User: The target is uncharacterized protein MTBMA_c00490 from Methanothermobacter marburgensis.

Target sequence: MEVFDMKSFLGDEVIVRQSSGYSCGPAALATVLRNLGVHCSEAELAELAGTDESGTTMYGLILAATSKGVSARGVRMEISDLRRNHIAFVRYGDTAHYTVVLSVDDRNITLADPAMGRIRIRRDIFSKIFTGNVLVVEREED

Starting antibody Fv, numbered sequentially along each chain: VH: QVQLVQSGAEVKKPGASVKVSCKASGYTFTRHLMHWVRQAPGQGLEWMGYIFPVNGRTKYNEKFKGKATMTSDTSASTAYMELSSLRSDDTAVYYCARRGVTNQGLAYWGQGTTVTVSS VL: DIVMTQSPSTLSASVGDRVTITCKASQSISDSLAWYQQKPGKAPKLLISDASTLQSGVPSRFSGSGSGTEFTLTISSLQPDDFATYFCQQTESLTLTFGQGTKLEIK

The two are predicted to dock like this:
Amino acid sequence: MEVFDMKSFLGDEVIVRQSSGYSCGPAALATVLRNLGVHCSEAELAELAGTDESGTTMYGLILAATSKGVSARGVRMEISDLRRNHIAFVRYGDTAHYTVVLSVDDRNITLADPAMGRIRIRRDIFSKIFTGNVLVVEREED
Amino acid sequence: QVQLVQSGAEVKKPGASVKVSCKASGYTFTRHLMHWVRQAPGQGLEWMGYIFPVNGRTKYNEKFKGKATMTSDTSASTAYMELSSLRSDDTAVYYCARRGVTNQGLAYWGQGTTVTVSS
Amino acid sequence: DIVMTQSPSTLSASVGDRVTITCKASQSISDSLAWYQQKPGKAPKLLISDASTLQSGVPSRFSGSGSGTEFTLTISSLQPDDFATYFCQQTESLTLTFGQGTKLEIK
Repeated sequence: MEVFDMKSFLGDEVIVRQSSGYSCGPAALATVLRNLGVHCSEAELAELAGTDESGTTMYGLILAATSKGVSARGVRMEISDLRRNHIAFVRYGDTAHYTVVLSVDDRNITLADPAMGRIRIRRDIFSKIFTGNVLVVEREED
Repeated sequence: QVQLVQSGAEVKKPGASVKVSCKASGYTFTRHLMHWVRQAPGQGLEWMGYIFPVNGRTKYNEKFKGKATMTSDTSASTAYMELSSLRSDDTAVYYCARRGVTNQGLAYWGQGTTVTVSS
Repeated sequence: DIVMTQSPSTLSASVGDRVTITCKASQSISDSLAWYQQKPGKAPKLLISDASTLQSGVPSRFSGSGSGTEFTLTISSLQPDDFATYFCQQTESLTLTFGQGTKLEIK
């Protein structure tokens, strides 16, 4: 099967890297929460989300985010709808993965990836793995 | 504006039980863990456990498993902590507390509930 | 569980003194440490989060430092209102643990 072309490079974003092969959800959520000014650890989020060797459900991540006083919801999106701090659910082969969107342009998507760090991927390659499921996390404001 | 208001002091005999309440206001009750912390006279602070009101999930300090039971009533925005089979060494002040949004510390505390167990 | 060891247990000092309280963690907790002040008959008050972040309304004479396993709370010039008991607490995990406390007494 086709190997997608991902390039990693150093950026200035703080990226929470996953501590295990199945903790990408909590790590992605920790990155987004940090960008919203909410400090928490991957370990705390993994406990709240019910992370195990099978990974983390989107519902589990919603509960973990809620405990930090932010709103969170799962949404279906097209690639053109993706914005900074959206957590995209991707799948390649039997591997399920959460990754944080930093930017989208007409050719590429830049990610804060829990496994690979800051990477840039072509839109046409990303479209082959993107499930359309996105976790949207926003600060609770009145 | 976050407030945690606890029930009043209790005097109990050994073997009885007591249920302490913590009424929350100024935030969405179901979205935050409620922690319980104990302080025996002249002693330090001990974490007892938490409840997550959205789903009722609890976690207990092993020292208090079988002694403490934490519940909540989401319609009343109130957390409860029940102590069973009281002994004189359960005499303490019991606090409910909540973490801050932007930090990991316990930013909000109830006023404390004194439970006295005497024969 | 992450054990927090606080020293000294009691500290006598005078108004105007600089005092330092130390807290050690049994394993690395990064900067996930909070400091509390407690006066008799009152709930603890959060002073510092994330090892060094001063909470709103806390006087600037209070400061925190450290990372990993060793942390300090410093009061640069003691005031009468500062005589109280101080606790550290690790915030790395949801199994919260506190130091034993330091009672700061007037000399």

All structures and binding effects here are computed predictions rather than experimental measurements.

What does the replacement VH R99->Q do?

Expert: It is predicted to be neutral. The antibody has no reliable placement on the target with or without this CDR-H3 charge, so the starting design stays.

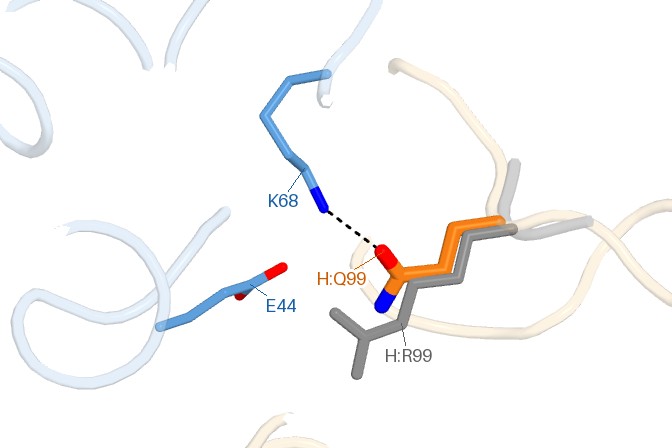
VH R99->Q is shown with target E44 and K68, the old side chain in gray, the new in orange and target residues in blue. Only one of the repeated predictions is pictured each time, with dashes for its possible hydrogen bonds; the text follows the consensus of the predictions, so the two can differ.

User: What about VH R31->W + F52->S?

Expert: This step is predicted to be deleterious and is dropped. CDR-H1 gains an aromatic ring and CDR-H2 loses one, but neither version docks convincingly, so contacts cannot explain the decline.

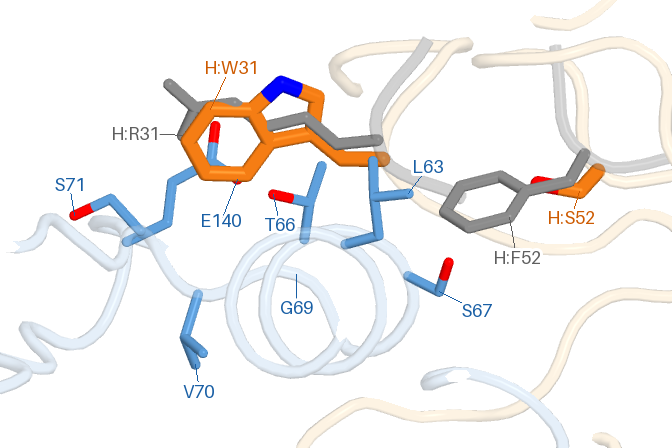
VH R31->W + F52->S is shown with target residues including L63, S67 and E140.

User: And VH V54->L + V101->T + Q104->A?

Expert: Together they are predicted to be strongly beneficial, giving the best design so far. The antibody now settles into a defined position. In CDR-H2, VH L54 grazes target L63 and T66. In CDR-H3, VH T101 brushes target V38, K68 and D142, and VH A104 lightly meets target H39. The polar threonine and smaller alanine may help that loop fit, but no replacement can be credited alone.

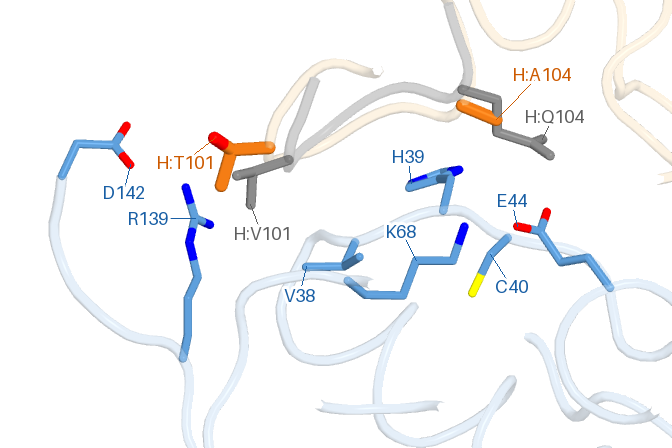
VH Q104->A + V101->T is shown with target residues including V38, H39 and K68.

User: From there, what does VH Y50->N + VL D50->S do?

Expert: The pair is predicted to be beneficial and carries forward. Like their predecessors, VH N50 hydrogen-bonds to target E47 and VL S50 rests against target H39. The antibody shifts, however: VH L33 meets target E47, and VH F52 meets target L48. VH R31 trades its contacts with target G69, V70 and E140 for a backbone hydrogen bond to S67. Less bulk and negative charge may allow this reseating.

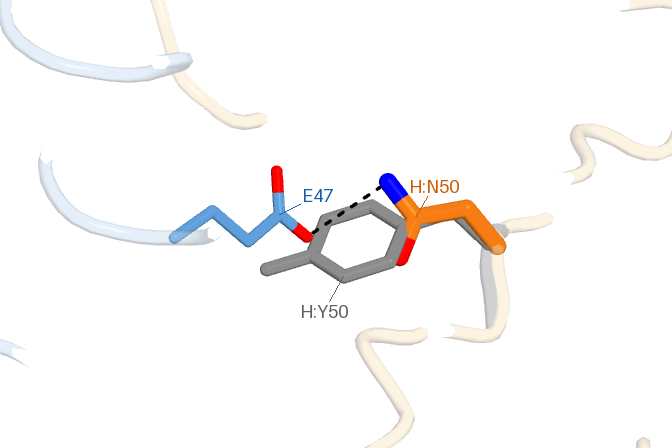
VH Y50->N is shown with target E47, the old binder overlaid on the new pose.

User: What about VL S32->D + S50->D?

Expert: That is predicted to be deleterious, so both serines stay. VL D32 grazes target S41 where serine had no stable contact, VL D50 still lies against target H39, and VH L54 loses its packing with target L63. The added negative charge may be unwelcome here.

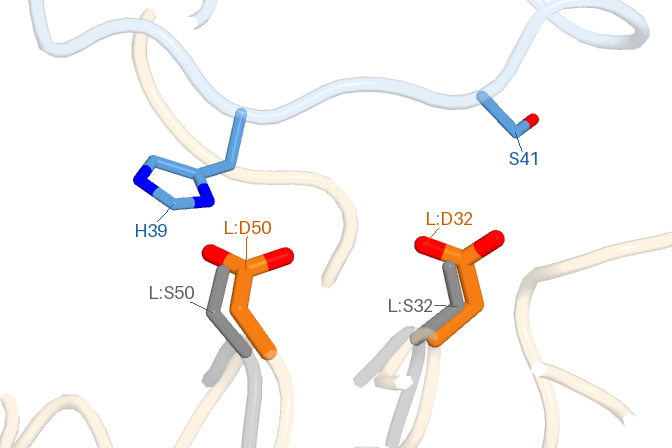
VL S32->D + S50->D is shown with target H39 and S41.

User: How does VL L94->K fare?

Expert: It is predicted to be slightly beneficial and is kept. This CDR-L3 lysine lies against target A43 and E47 as leucine did, while VH L54 loosens from target L63. A positive charge may suit the nearby glutamate, although no salt bridge appears.

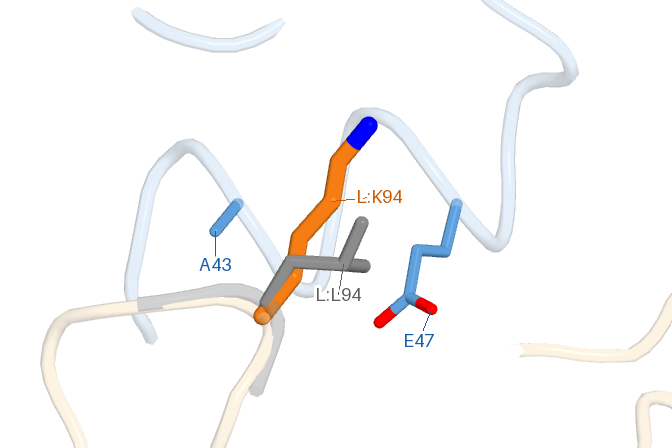
VL L94->K is shown with target A43 and E47.

User: And VH G100->Q + T102->Y?

Expert: This step is predicted to be strongly deleterious and is discarded. Beforehand, the VH G100 backbone bonds to target K68, while VH T102 touches target V38 and pairs backbones with H39. Afterwards, no dependable pose remains. One or both larger side chains may disturb the fit of CDR-H3.

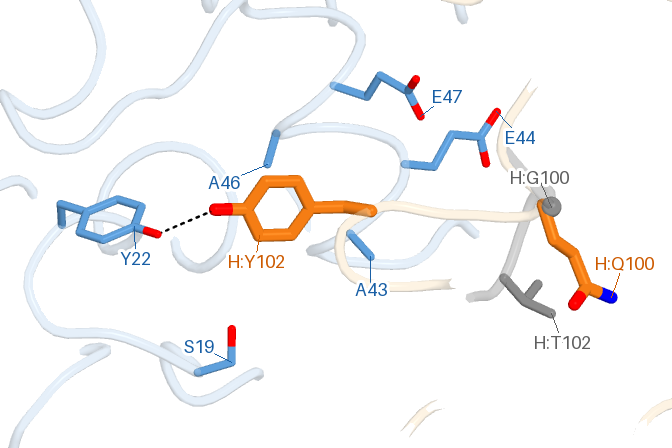
VH G100->Q + T102->Y is shown with target residues including Y22, E44 and E47, the old binder overlaid on the new pose.

User: What happens with VH L54->M + G100->D?

Expert: The effect is predicted to be deleterious, and neither is kept. Methionine skims target L63 as leucine did, and VH D100 retains the backbone bond to target K68. VH R31 gains packing with target S67, but VH N103 loses its bond to target K68 and VL S50 leaves target H39. Replacing the flexible glycine may strain the loop, though this step does not isolate it.

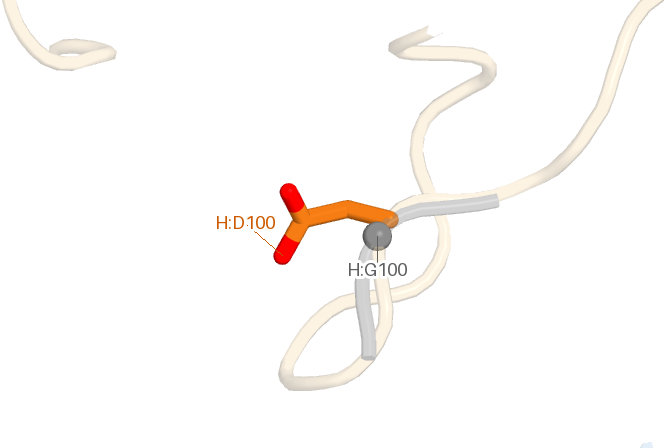
VH G100->D is shown with no target residue near enough to draw.

User: What about VL D31->E + K94->L?

Expert: The pair is predicted to be strongly deleterious and is rejected. VL D31 had formed a salt bridge with target R34, and VL K94 lay against target A43 and E47; now the docking is uncertain. Restoring leucine undoes only a slight gain, which points to glutamate: its charge matches aspartate, but its extra length may not fit.

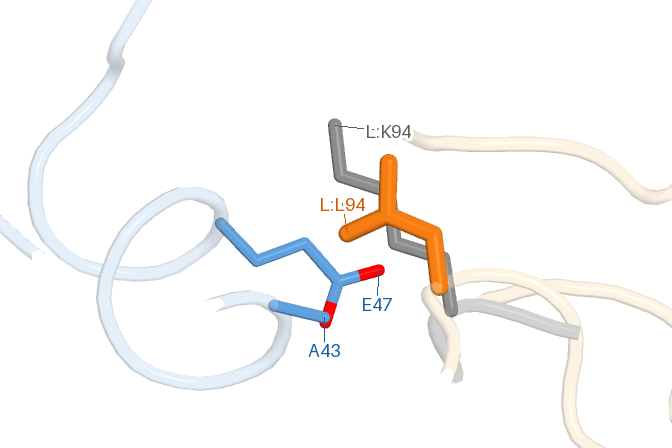
VL K94->L is shown with target A43 and E47.

User: And VH H32->Y + VH G100->D + VL D31->Q?

Expert: These are predicted to be strongly deleterious, so the best design so far stands. VH H32 had only grazed target S67, whereas VH G100 bonded to target K68 and VL D31 paired with target R34. No reliable placement survives. Losing the glycine or the charge is a plausible cause, but tyrosine could contribute.

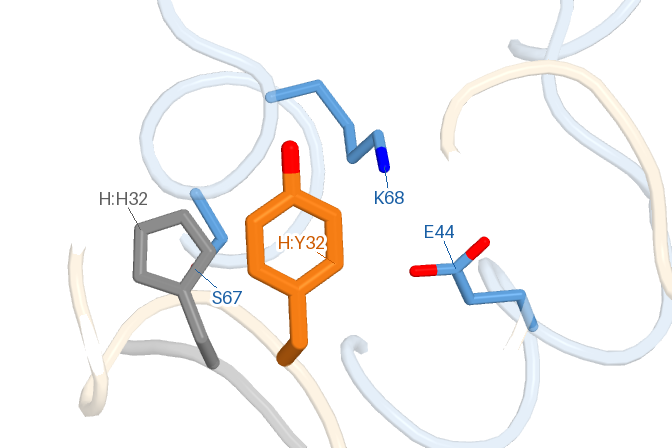
VH H32->Y is shown with target E44, S67 and K68.

User: What does VH R31->L + VH N103->L + VL E92->L do?

Expert: It is predicted to be deleterious and is dropped. The leucines keep the respective backbone bonds to target S67, K68 and S41. VH L54 gains packing with target L63, while VL S50 loses target H39. These sites may prefer polar side chains, since the leucines add hydrophobic surface without new packing of their own.

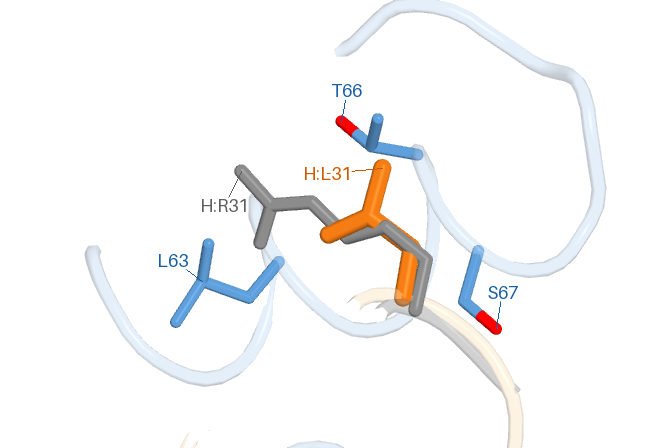
VH R31->L is shown with target L63, T66 and S67.

User: How about VH T58->P + VH N103->H + VL A51->I?

Expert: The combination is predicted to be neutral and is not adopted. VH H103 keeps the backbone bond to target K68, and the other two positions have no lasting target contact before or after. VH K59 newly meets target E47, and VL S30 and D31 add contacts with target R34, without net benefit.

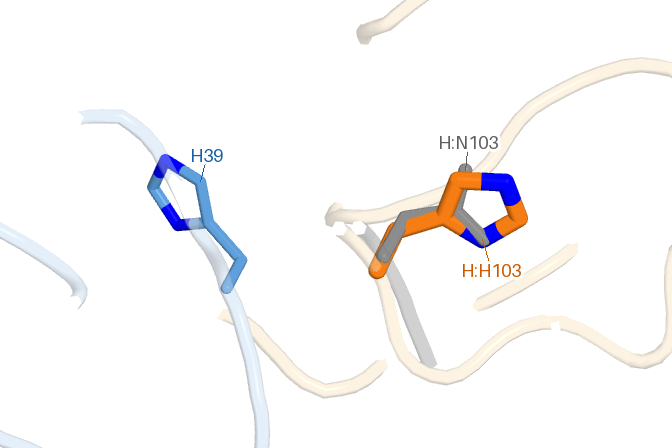
VH N103->H is shown with target H39.

User: And VH R31->N + N103->H?

Expert: This is also predicted to be neutral, leaving the best design so far unchanged. The backbone bonds to target S67 and K68 persist. New packing of VH L54 with target L63 and VH K59 with target E47 may offset the lost hydrogen bond from VH N50 to that glutamate.

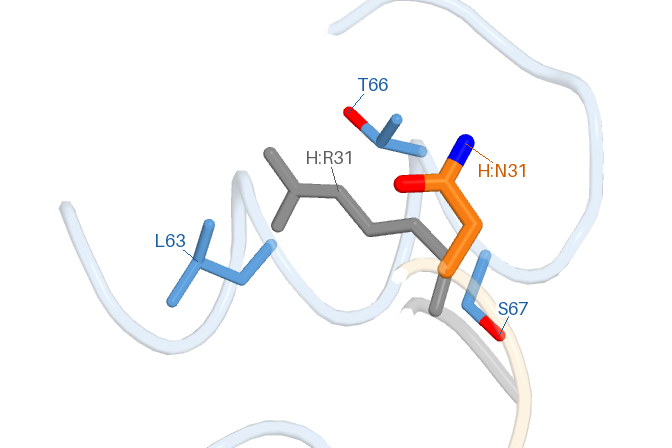
VH R31->N is shown with target L63, T66 and S67.

User: What does VL S32->D do alone?

Expert: It is predicted to be slightly deleterious, so serine stays. Where serine had no steady partner, aspartate forms a salt bridge with target R34, and VL S50 gains a hydrogen bond to target H39. These favorable-looking contacts do not explain the decline.

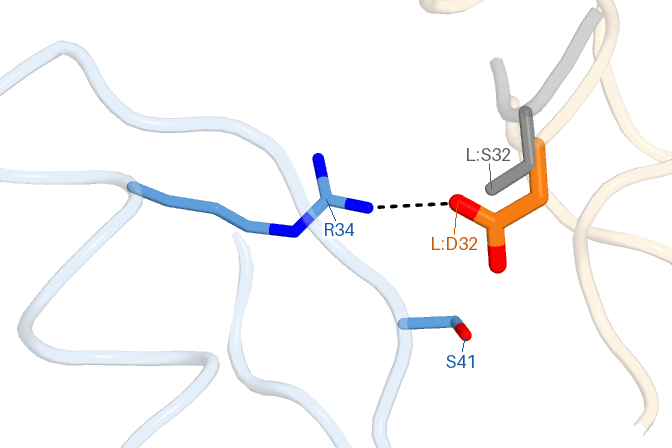
VL S32->D is shown with target R34 and S41.

User: What about VH N103->T?

Expert: Threonine is predicted to be neutral and is not kept. The bond to target K68 persists through the backbone, which may be why another small polar side chain serves equally well.

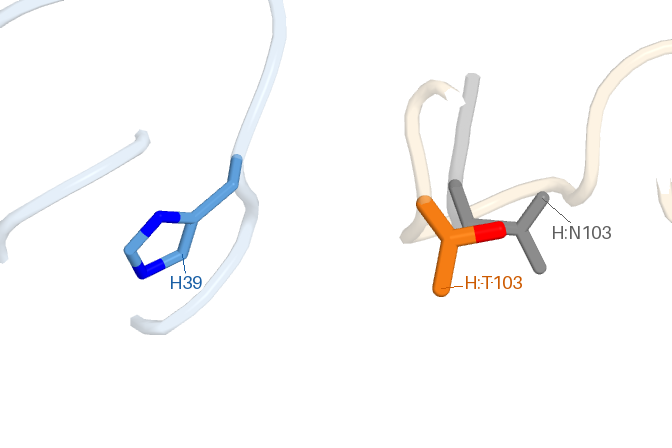
VH N103->T is shown with target H39.

User: And VH R31->N + VL K94->Y?

Expert: The step is predicted to be neutral, and neither replacement carries forward. VH N31 preserves the backbone bond to target S67, while VL Y94 touches target E47 but gives up A43. VH R57 and K59 gain contacts with target E47, and VH L54 with target L63, perhaps compensating.

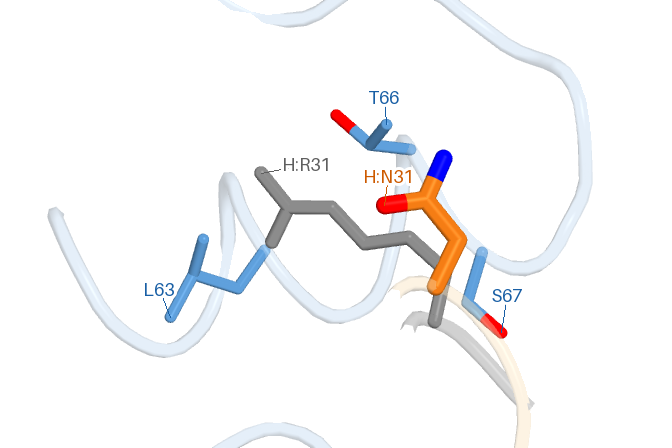
VH R31->N is shown with target L63, T66 and S67.

User: How does VH T102->H fare?

Expert: It is predicted to be beneficial and joins the best design so far. Histidine keeps threonine's packing with target V38 and backbone pairing with H39, and also reaches target R139, resting against it and forming a hydrogen bond. Its polar ring appears to extend the interface while preserving the loop's fit.

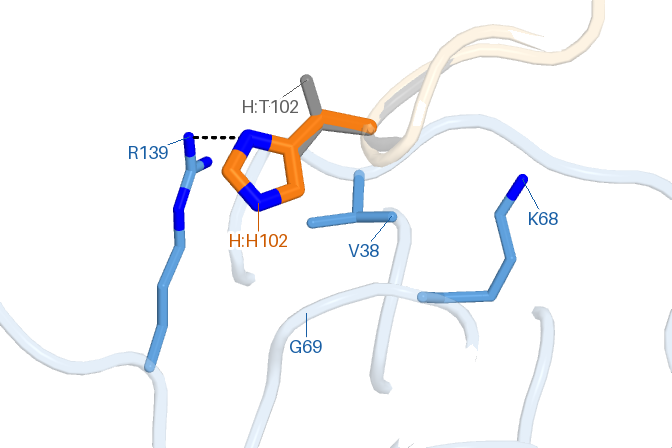
VH T102->H is shown with target V38, K68, G69 and R139.

User: Which design is best overall, and what does this target want?

Expert: The best carries VH Y50->N + V54->L + V101->T + T102->H + Q104->A and VL D50->S + L94->K, together predicted to be strongly beneficial relative to the start.

Its sequence is: VH: QVQLVQSGAEVKKPGASVKVSCKASGYTFTRHLMHWVRQAPGQGLEWMGNIFPLNGRTKYNEKFKGKATMTSDTSASTAYMELSSLRSDDTAVYYCARRGTHNAGLAYWGQGTTVTVSS VL: DIVMTQSPSTLSASVGDRVTITCKASQSISDSLAWYQQKPGKAPKLLISSASTLQSGVPSRFSGSGSGTEFTLTISSLQPDDFATYFCQQTESKTLTFGQGTKLEIK

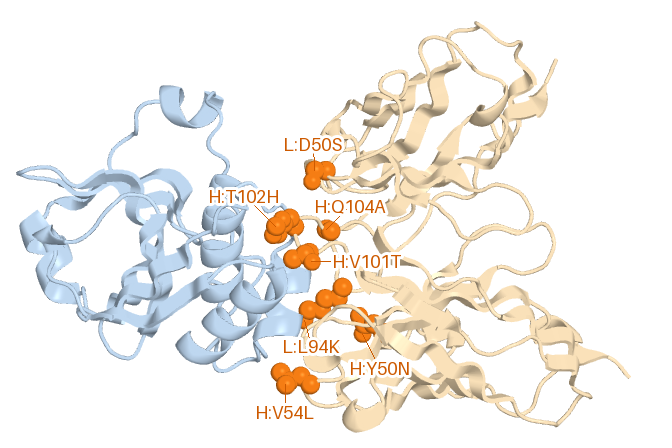
The final complex is shown with the target pale blue, the binder pale orange and side chains that differ from the start as orange spheres.

The predictions favor an interface centered on CDR-H3. The backbones of VH G100, T101 and N103 bond to target K68, and those of VH H102 and A104 pair with target H39. This seems to suit glycine at VH 100, small residues at 101 and 104, a polar residue at 103, and histidine at 102 to reach target R139. VH R99 supplies a positive partner for target E44.

Around that loop, they favor a short acid at VL 31 for target R34, hydrophobic VH L33 and F52 against target E47 and L48, and, slightly, lysine over leucine at VL 94. The small, neutral VH N50 and VL S50 are favored as a pair, while the VL T91 and E92 backbones hold target S41.

They disfavor aspartate at VL 32, along with the combinations that replace VH G100, alter VL D31 or put leucines at polar sites that bond through the backbone. Extra contacts alone, even a salt bridge, do not ensure better predicted binding.